Interviewer: A tyrosine on a loop lies in the middle of this site on NifB, the nitrogenase iron sulfur center biosynthesis protein from Cyanophyceae.

The target sequence is: MTVTQSTSPSPKTLPEPTARVAVASQERGLVDTHFGHASQFHIYDVTRSHAEFIEVRDVAPYCHGPEDSPGDLSAILTTLQDCQAIMISRIGVEPEDRLREAGIEPVQVYDTIETALFHFYDRYRQPLT

The starting minibinder, 77 residues long, is: NHYRSFRDNRPEYLRLFDEMIRRGERGDADEARRWFVREANRFRRENNIEPSDEYRDRLMGLVDAFDEWAERRRRAQ

Folding the sequences together gives this model.
């Protein structure tokens, strides 16, 4: 069978799948913030070869100081609902479980943002066949 | 399944810290910090050192010390 398709995108122009990742960072180019203390997340879109900063999203921190009354985790989940993953240096068991249940992978890492993003993407898009 | 610890490799992390200081003296503190974190994590992976909470806390402590040094140096200039 030699049927020719009428149009196909060029292989070199096919887009790579993009993963959206939230990063807890103090603006030092590092994943360096405990989930409970984060007051903002830096949003990236990452592919195999490129990481693009998108925006900063502000949140009320999950932990409100020394007495550790939990904040509004639902608001944080809503703010990050389009993200595939969240990168933080530490996280407690309860918020970690809630993130996984919401389909947001928690990644505990202390590294440069780019290295962390590309290592996540390699795992995220690893072929199964 | 054998993991080495940060403590077993402390001399190498301190050598990397010393080089981070030298890089901060020669140039941009932000670039020196990123270099250190990248190299420390490369060494961890190459030597099968557990990426534990303790490992991250130790590494963050060294970066905090560097940042304090860099701030004092910046103020002295």
């Amino acid at each position: 069978m030699t049927v020719t398709q009428s149009t196909s995108p060029s292989p070199k122009t096919l887009p790579e799948p993009t993963a959206r990742v939230a990063v807890a960072s103090q603006e030092r180019g590092l994943v360096d913030t405990h989930f409970g203390h984060a007051s903002q997340f830096h949003i990236y879109d990452v592919t195999r070869s490129h990481a693009e900063f998108i925006e900063v999203r502000d949140v009320a921190p999950y932990c409100h100081g020394p007495e550790d009354s939990p904040g509004d985790l639902s608001a944080i989940l809503t703010t990050l609902q389009d993200c595939q993953a969240i990168m933080i240096s530490r996280i407690g068991v309860e918020p970690e479980d809630r993130l996984r249940e919401a389909g947001i992978e928690p990644v505990q890492v202390y590294d440069t943002i780019e290295t962390a993003l590309f290592h996540f993407y390699d795992r995220y898009r690893q072929p199964l066949t | 399944n054998h993991y080495r610890s940060f403590r077993d490799n402390r001399p190498e992390y301190l050598r990397l810290f010393d080089e981070m200081i030298r890089r901060g003296e020669r140039g941009d503190a932000d670039e020196a910090r990123r270099w250190f974190v990248r190299e420390a994590n490369r060494f961890r992976r190459e030597n099968n050192i557990e990426p534990s909470d303790e490992y991250r806390d130790r590494l963050m402590g060294l970066v905090d010390a560097f940042d304090e040094w860099a701030e004092r140096r910046r103020r002295a200039q």

How do they meet?

Designer: Every structure and binding outcome here comes from computation, with no experimental measurement behind it. The binder's helices 2 and 3 lie against that tyrosine, Tyr110, and nearby target loop residues, including Arg28, Leu30, Arg90 and Asp111. Each candidate makes one swap in the baseline, meaning the best design so far.

Interviewer: What does p.Asn41His do in helix 2?

Designer: It is predicted to weaken binding greatly. The binder's Asn41 hydrogen-bonds to the backbone of target Tyr110 and to Asp111, which it also rests against. With histidine, no reliable bound arrangement emerges. A ring probably cannot place its donor and acceptor atoms where the small amide does.

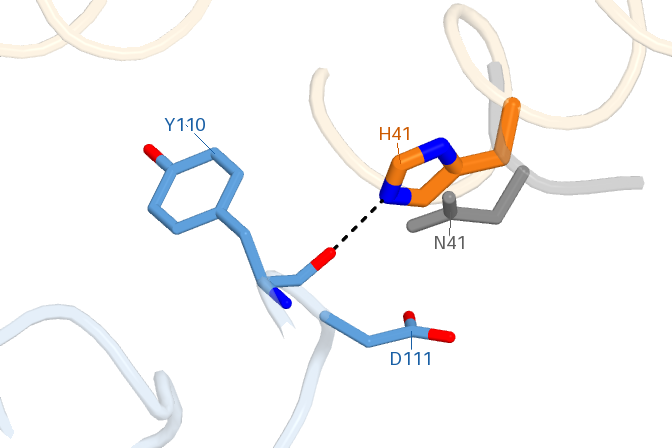
The p.Asn41His swap is shown with the old side chain in gray, the new one in orange, and target Tyr110 and Asp111 in blue. The close-ups each come from a single predicted structure, whose polar contacts are dashed; the text follows the consensus of the predictions, so the two can differ.

Interviewer: And p.Leu59Thr, in helix 3?

Designer: Predicted binding weakens, so the starting design remains the baseline. The binder's Leu59 lies against target Tyr110, whereas the threonine candidate cannot be placed with confidence. Threonine is shorter and more polar, and may cover the aromatic ring less well.

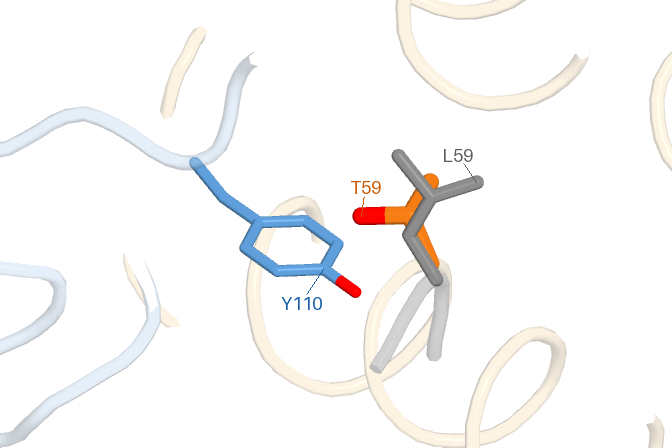
Target Tyr110 appears beside p.Leu59Thr.

Interviewer: How does p.Pro51Asp fare, in the loop between those helices?

Designer: This swap is predicted to strengthen binding, and it enters the baseline. Proline has no consistent contact with the target, and aspartate only grazes target Gln108. So faint a contact hardly explains the gain, though a change in loop flexibility or charge could contribute.

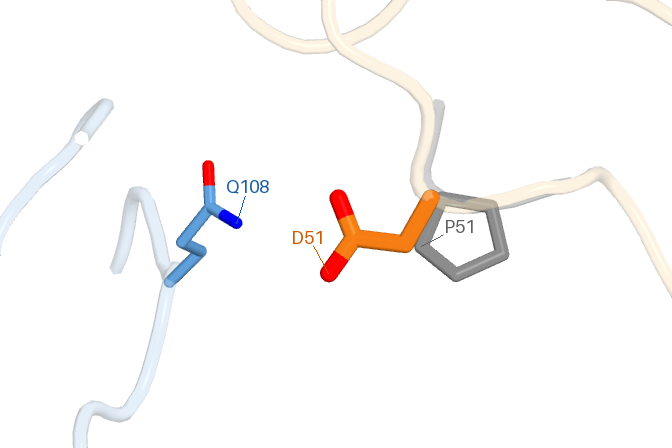
The loop swap p.Pro51Asp is drawn with target Gln108.

Interviewer: What about p.Val63Asp in helix 3?

Designer: Binding is predicted to stay about the same, so valine stays. Like valine, aspartate sits against target Tyr110, but it adds a hydrogen bond to that residue and a salt bridge to target Arg28. The binder's Arg34 also gains a hydrogen bond to the Arg28 backbone. The cost of stripping water from a carboxylate may cancel these gains.

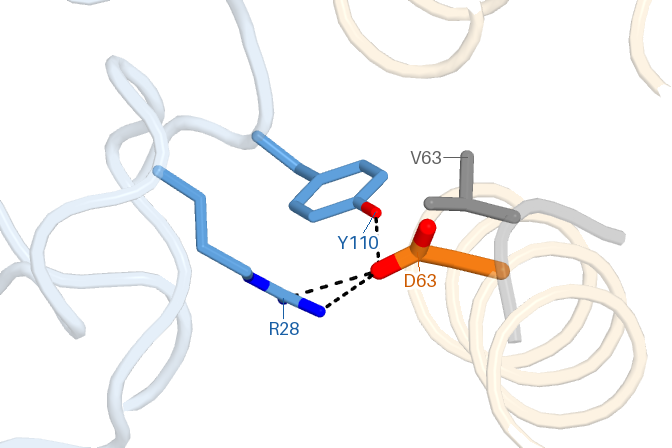
Target Arg28 and Tyr110 accompany p.Val63Asp.

Interviewer: What happens with p.Arg56His, on the same helix?

Designer: The prediction is weaker binding. The binder's Arg56 lies along target Val109 and Tyr110 and hydrogen-bonds to the backbone of Ser89. Histidine keeps the packing but loses the bond, probably for lack of reach. A new hydrogen bond between binder Asp53 and target Gln108 apparently does not compensate.

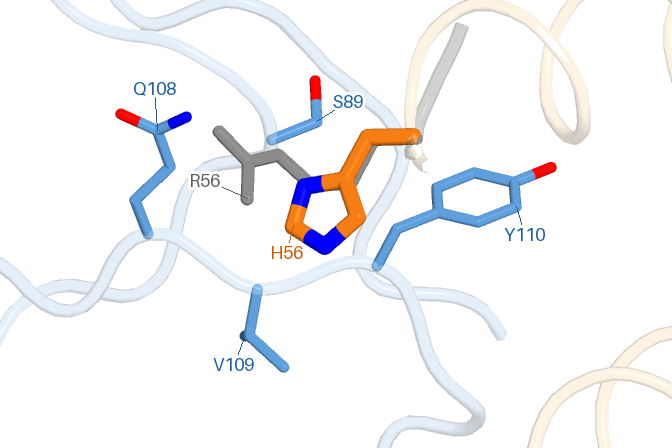
This view shows p.Arg56His with target Ser89, Gln108, Val109 and Tyr110.

Interviewer: And p.Asp67Trp, farther along helix 3?

Designer: It leaves predicted binding essentially unchanged and is not kept. The binder loses the salt bridge from Asp67 to target Arg28, and tryptophan finds no lasting partner. Meanwhile, binder Arg33 gains a salt bridge to target Glu27. Either the original bridge contributes little or the new one offsets its loss.

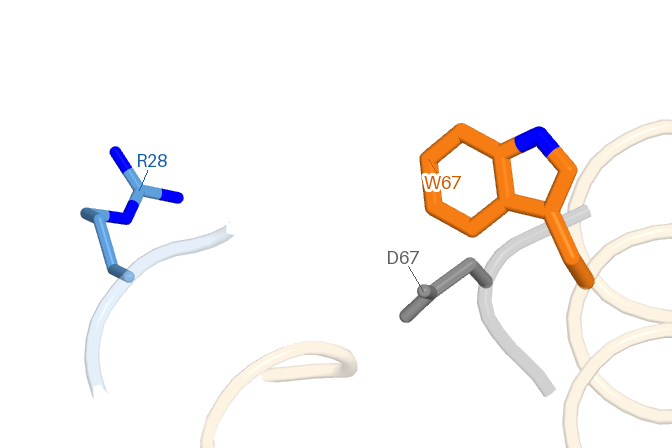
The p.Asp67Trp swap appears with target Arg28.

Interviewer: What does p.Asn41Lys give?

Designer: Lysine is predicted to weaken binding severely. The asparagine that hydrogen-bonds to target Asp111 and the Tyr110 backbone is gone, and the binder's placement becomes uncertain. A positive charge near Asp111 might look attractive, but lysine and histidine together suggest that this position depends on the size and bonding geometry of asparagine.

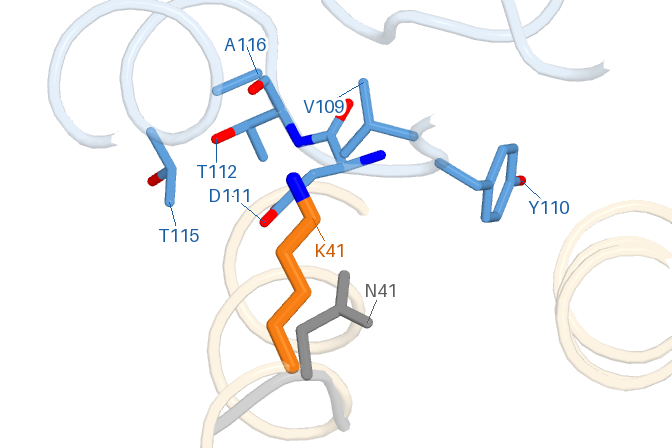
The p.Asn41Lys candidate is laid onto the earlier design's pose, with target residues including Tyr110, Asp111 and Thr115.

Interviewer: How about p.Val37Tyr, a helical turn away?

Designer: Much weaker binding is predicted. The binder's Val37 nestles against target Leu30, Tyr110 and Asp111, and the tyrosine candidate has no dependable docked position. My inference is that a space suited to a small branched side chain cannot take a large aromatic ring.

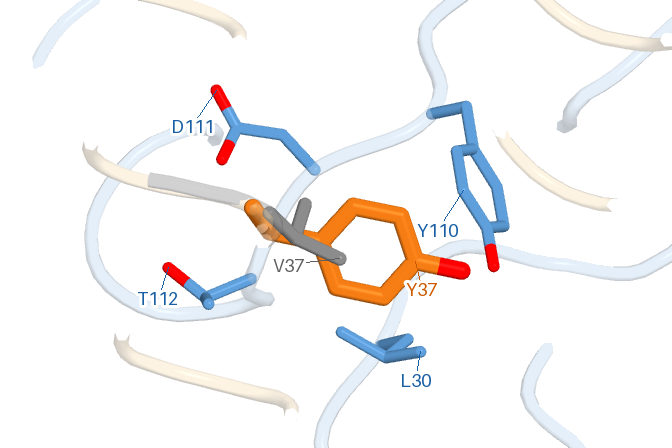
Overlaid on the earlier design's pose, p.Val37Tyr is shown with target Leu30, Tyr110, Asp111 and Thr112.

Interviewer: Back in the loop, what does p.Asp51Tyr do?

Designer: It is expected to weaken binding, so aspartate carries forward. Where aspartate only brushes target Gln108, tyrosine meets Val109 and hydrogen-bonds to the Tyr110 backbone. However, binder Arg56 loses its packing against Val109 and comes near the like-charged target Arg90, while binder Asp53 stops packing against Arg90. The ring seems to make its contacts at its neighbors' expense.

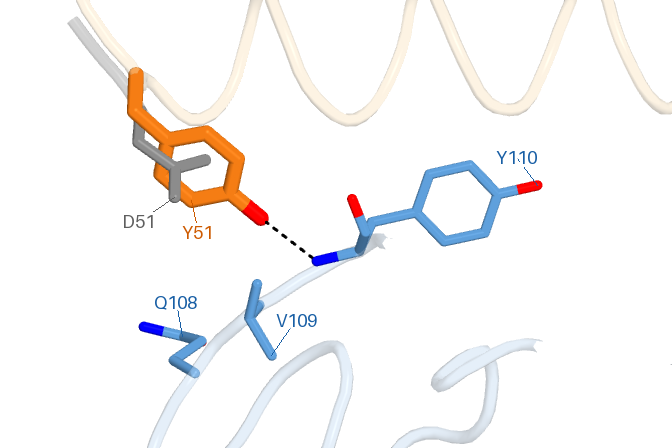
Target Gln108, Val109 and Tyr110 are drawn around p.Asp51Tyr.

Interviewer: What comes of p.Met60Arg in helix 3?

Designer: Predicted binding holds about level, and the baseline stands. Arginine keeps methionine's contact with target Tyr110, plausibly through its hydrocarbon stem, and adds a hydrogen bond to target His34. Binder Val37 loses its own contact with Tyr110, so the changes may balance.

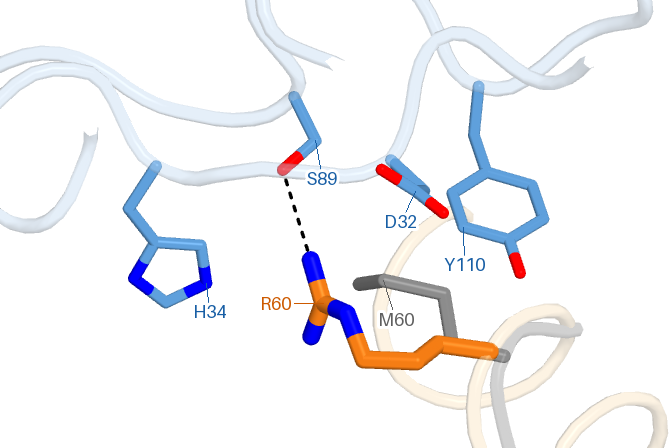
The p.Met60Arg swap is shown with target Asp32, His34, Ser89 and Tyr110.

Interviewer: How does p.Arg56Tyr turn out?

Designer: It is predicted to weaken binding sharply. Without the arginine that lies along target Val109 and Tyr110 and bonds to the Ser89 backbone, the binder settles into no trustworthy position. Both rings tried here fall short, which suggests that the position needs a long, flexible side chain with hydrogen-bond donors at its tip.

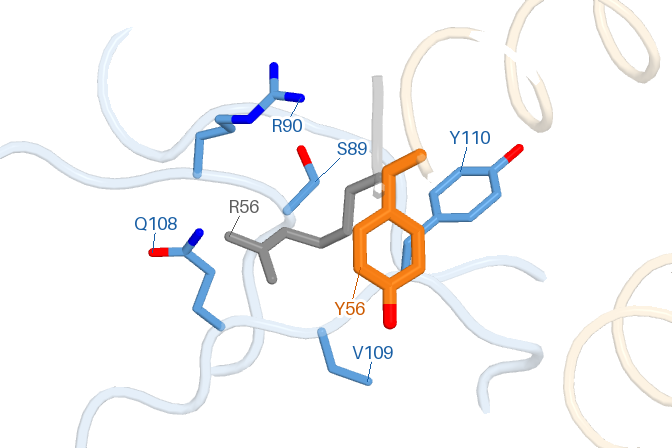
Target Ser89, Arg90, Gln108, Val109 and Tyr110 are shown with p.Arg56Tyr.

Interviewer: And p.Met60Ile?

Designer: Isoleucine is predicted to strengthen binding, and it joins Asp51 in the baseline. Both the old and new side chains rest on target Tyr110, and binder Arg34 loses contact with target Thr112, so the contacts do not explain the gain. Isoleucine is less flexible than methionine or arginine and may give up less freedom on meeting the ring.

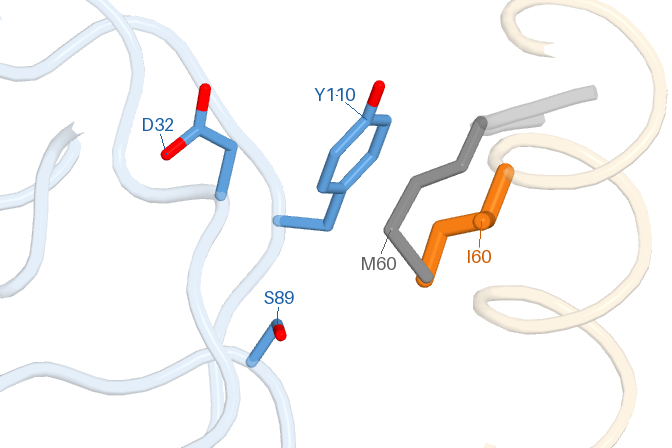
This view shows p.Met60Ile with target Asp32, Ser89 and Tyr110.

Interviewer: Over in helix 2, what does p.Arg33Ile do?

Designer: Stronger binding is predicted, and this swap also goes into the baseline. The binder's Arg33 presses against target Arg28 and Leu30, bringing two positive charges close together. Isoleucine only skims those residues, while binder Arg34 regains its contact with target Thr112. Relief of charge repulsion, with little bulk left in its place, is the likely benefit.

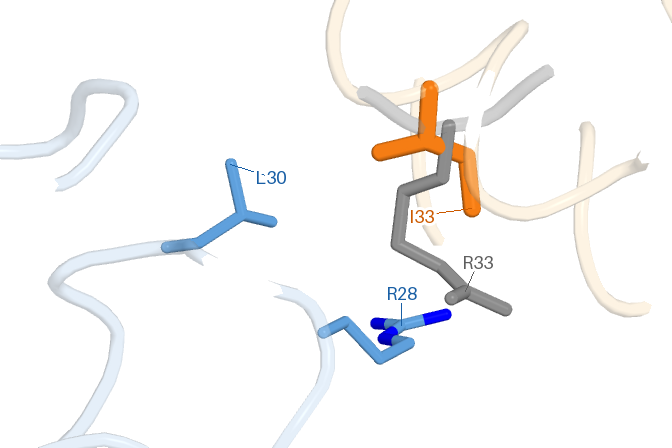
The p.Arg33Ile swap is drawn beside target Arg28 and Leu30.

Interviewer: What about p.Val63Leu?

Designer: Leucine is predicted to weaken binding by a wide margin. It lies against target Tyr110 as valine does, but binder Asp53 loses both its packing and its salt bridge with target Arg90. Since the more compact aspartate is tolerated at position 63, leucine's bulk may shift helix 3 enough to break contacts several turns away.

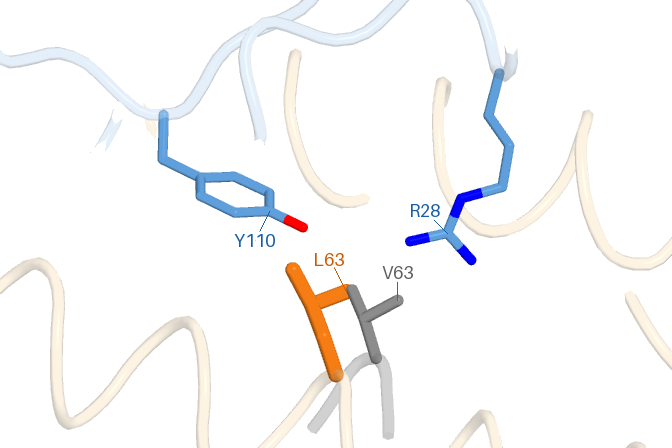
Target Arg28 and Tyr110 appear with p.Val63Leu.

Interviewer: How does p.Asp30Arg fare in helix 2?

Designer: It makes no real difference to predicted binding, so aspartate remains. In the baseline, binder Asp30 rests against target Arg28, whereas arginine hydrogen-bonds to the backbone of target Glu27 instead. One contact seems to substitute for the other, allowing this position to accept either charge.

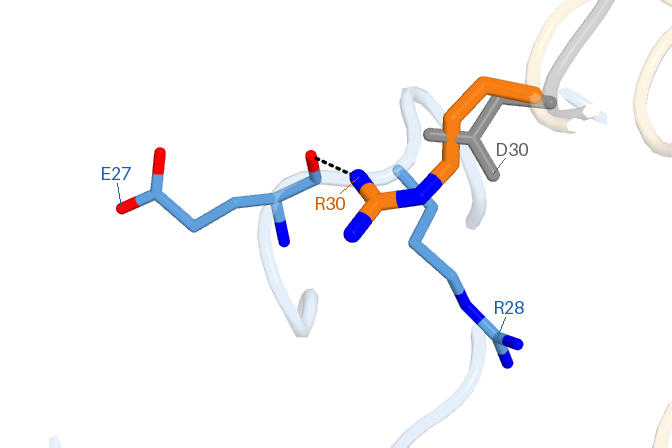
The p.Asp30Arg swap is shown with target Glu27 and Arg28.

Interviewer: And p.Arg45Gln, toward the other end of that helix?

Designer: Binding is predicted to be much as before, and the swap is not carried forward. In the current baseline, binder Arg45 forms a salt bridge with target Asp111 and leans on His119. Glutamine gives up the bridge and only just reaches His119, while binder Arg34 picks up a contact with target Leu30. The bridge may be worth little, or the new contact may cover its loss.

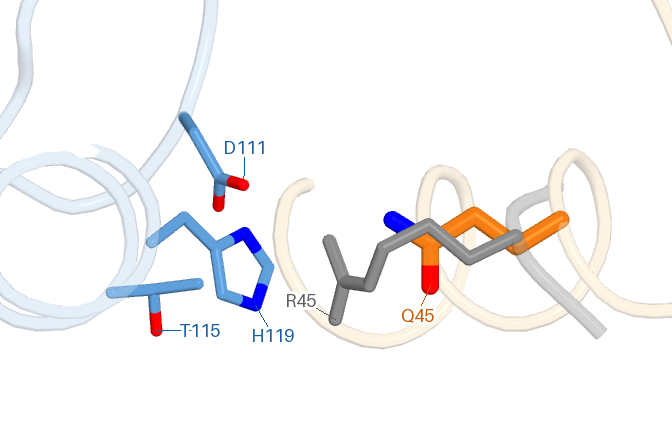
Target Asp111, Thr115 and His119 accompany p.Arg45Gln.

Interviewer: What happens with p.Arg34Asp, also in helix 2?

Designer: This charge reversal is predicted to weaken binding greatly. The binder's Arg34 hydrogen-bonds to the backbone of target Arg28 and sits against Thr112. Aspartate keeps the Thr112 contact but loses the bond, probably because it is short and has no side-chain donor. Binder Val37 also comes away from target Leu30, and closer packing of binder Ile33 against Arg28 apparently cannot make up for these losses.

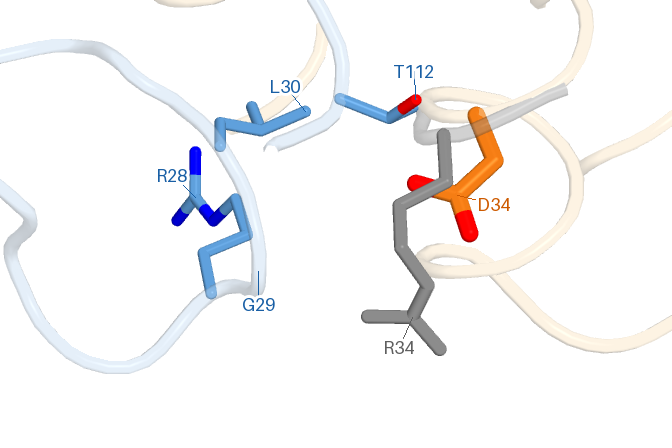
This view shows p.Arg34Asp with target Arg28, Gly29, Leu30 and Thr112.

Interviewer: What does p.Ile33Tyr give?

Designer: Predicted binding weakens, so isoleucine stays. Tyrosine turns isoleucine's light touch on target Arg28 and Leu30 into full contact and adds a hydrogen bond to the Arg28 backbone. Yet binder Arg34 loses its contact with target Thr112. The large ring may crowd that neighboring arginine out of its preferred position.

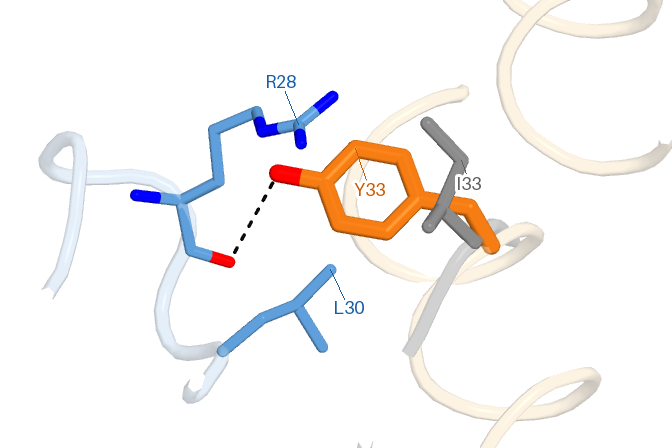
Target Arg28 and Leu30 are drawn with p.Ile33Tyr.

Interviewer: Which design comes out best overall?

Designer: The one carrying p.Arg33Ile/p.Pro51Asp/p.Met60Ile. It is predicted to bind far more strongly than the starting design, and its interface is modelled with confidence.

Its sequence is: NHYRSFRDNRPEYLRLFDEMIRRGERGDADEAIRWFVREANRFRRENNIEDSDEYRDRLIGLVDAFDEWAERRRRAQ

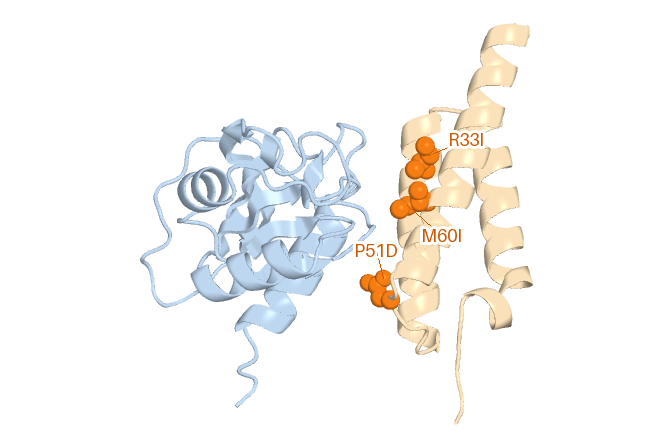
The whole final complex is shown with the target in pale blue, the binder in pale orange, and the side chains that differ from the start as orange spheres.

Interviewer: So what does this target want from a binder?

Designer: The predictions favor a closely fitted nonpolar surface around target Tyr110, made by binder Val37, Leu59, Ile60 and Val63. They also favor hydrogen bonds to the target's loop backbone: binder Asn41 to Tyr110, Arg56 to Ser89, and Arg34 to Arg28. Every replacement tried at those three binder positions weakens predicted binding. Binder Asp53 and Asp57 pair with target Arg90, although no swap tests them directly. Aspartate is preferred at binder position 51 and a moderately sized, uncharged side chain at 33, while positions 30, 45 and 67 appear more forgiving.

The predictions argue against extra bulk at binder positions 37 and 63, a short polar residue at 59, tyrosine at 33 or 51, and a positive charge at 33 beside target Arg28. They favor preserving the existing fit over adding contacts that displace a neighbor.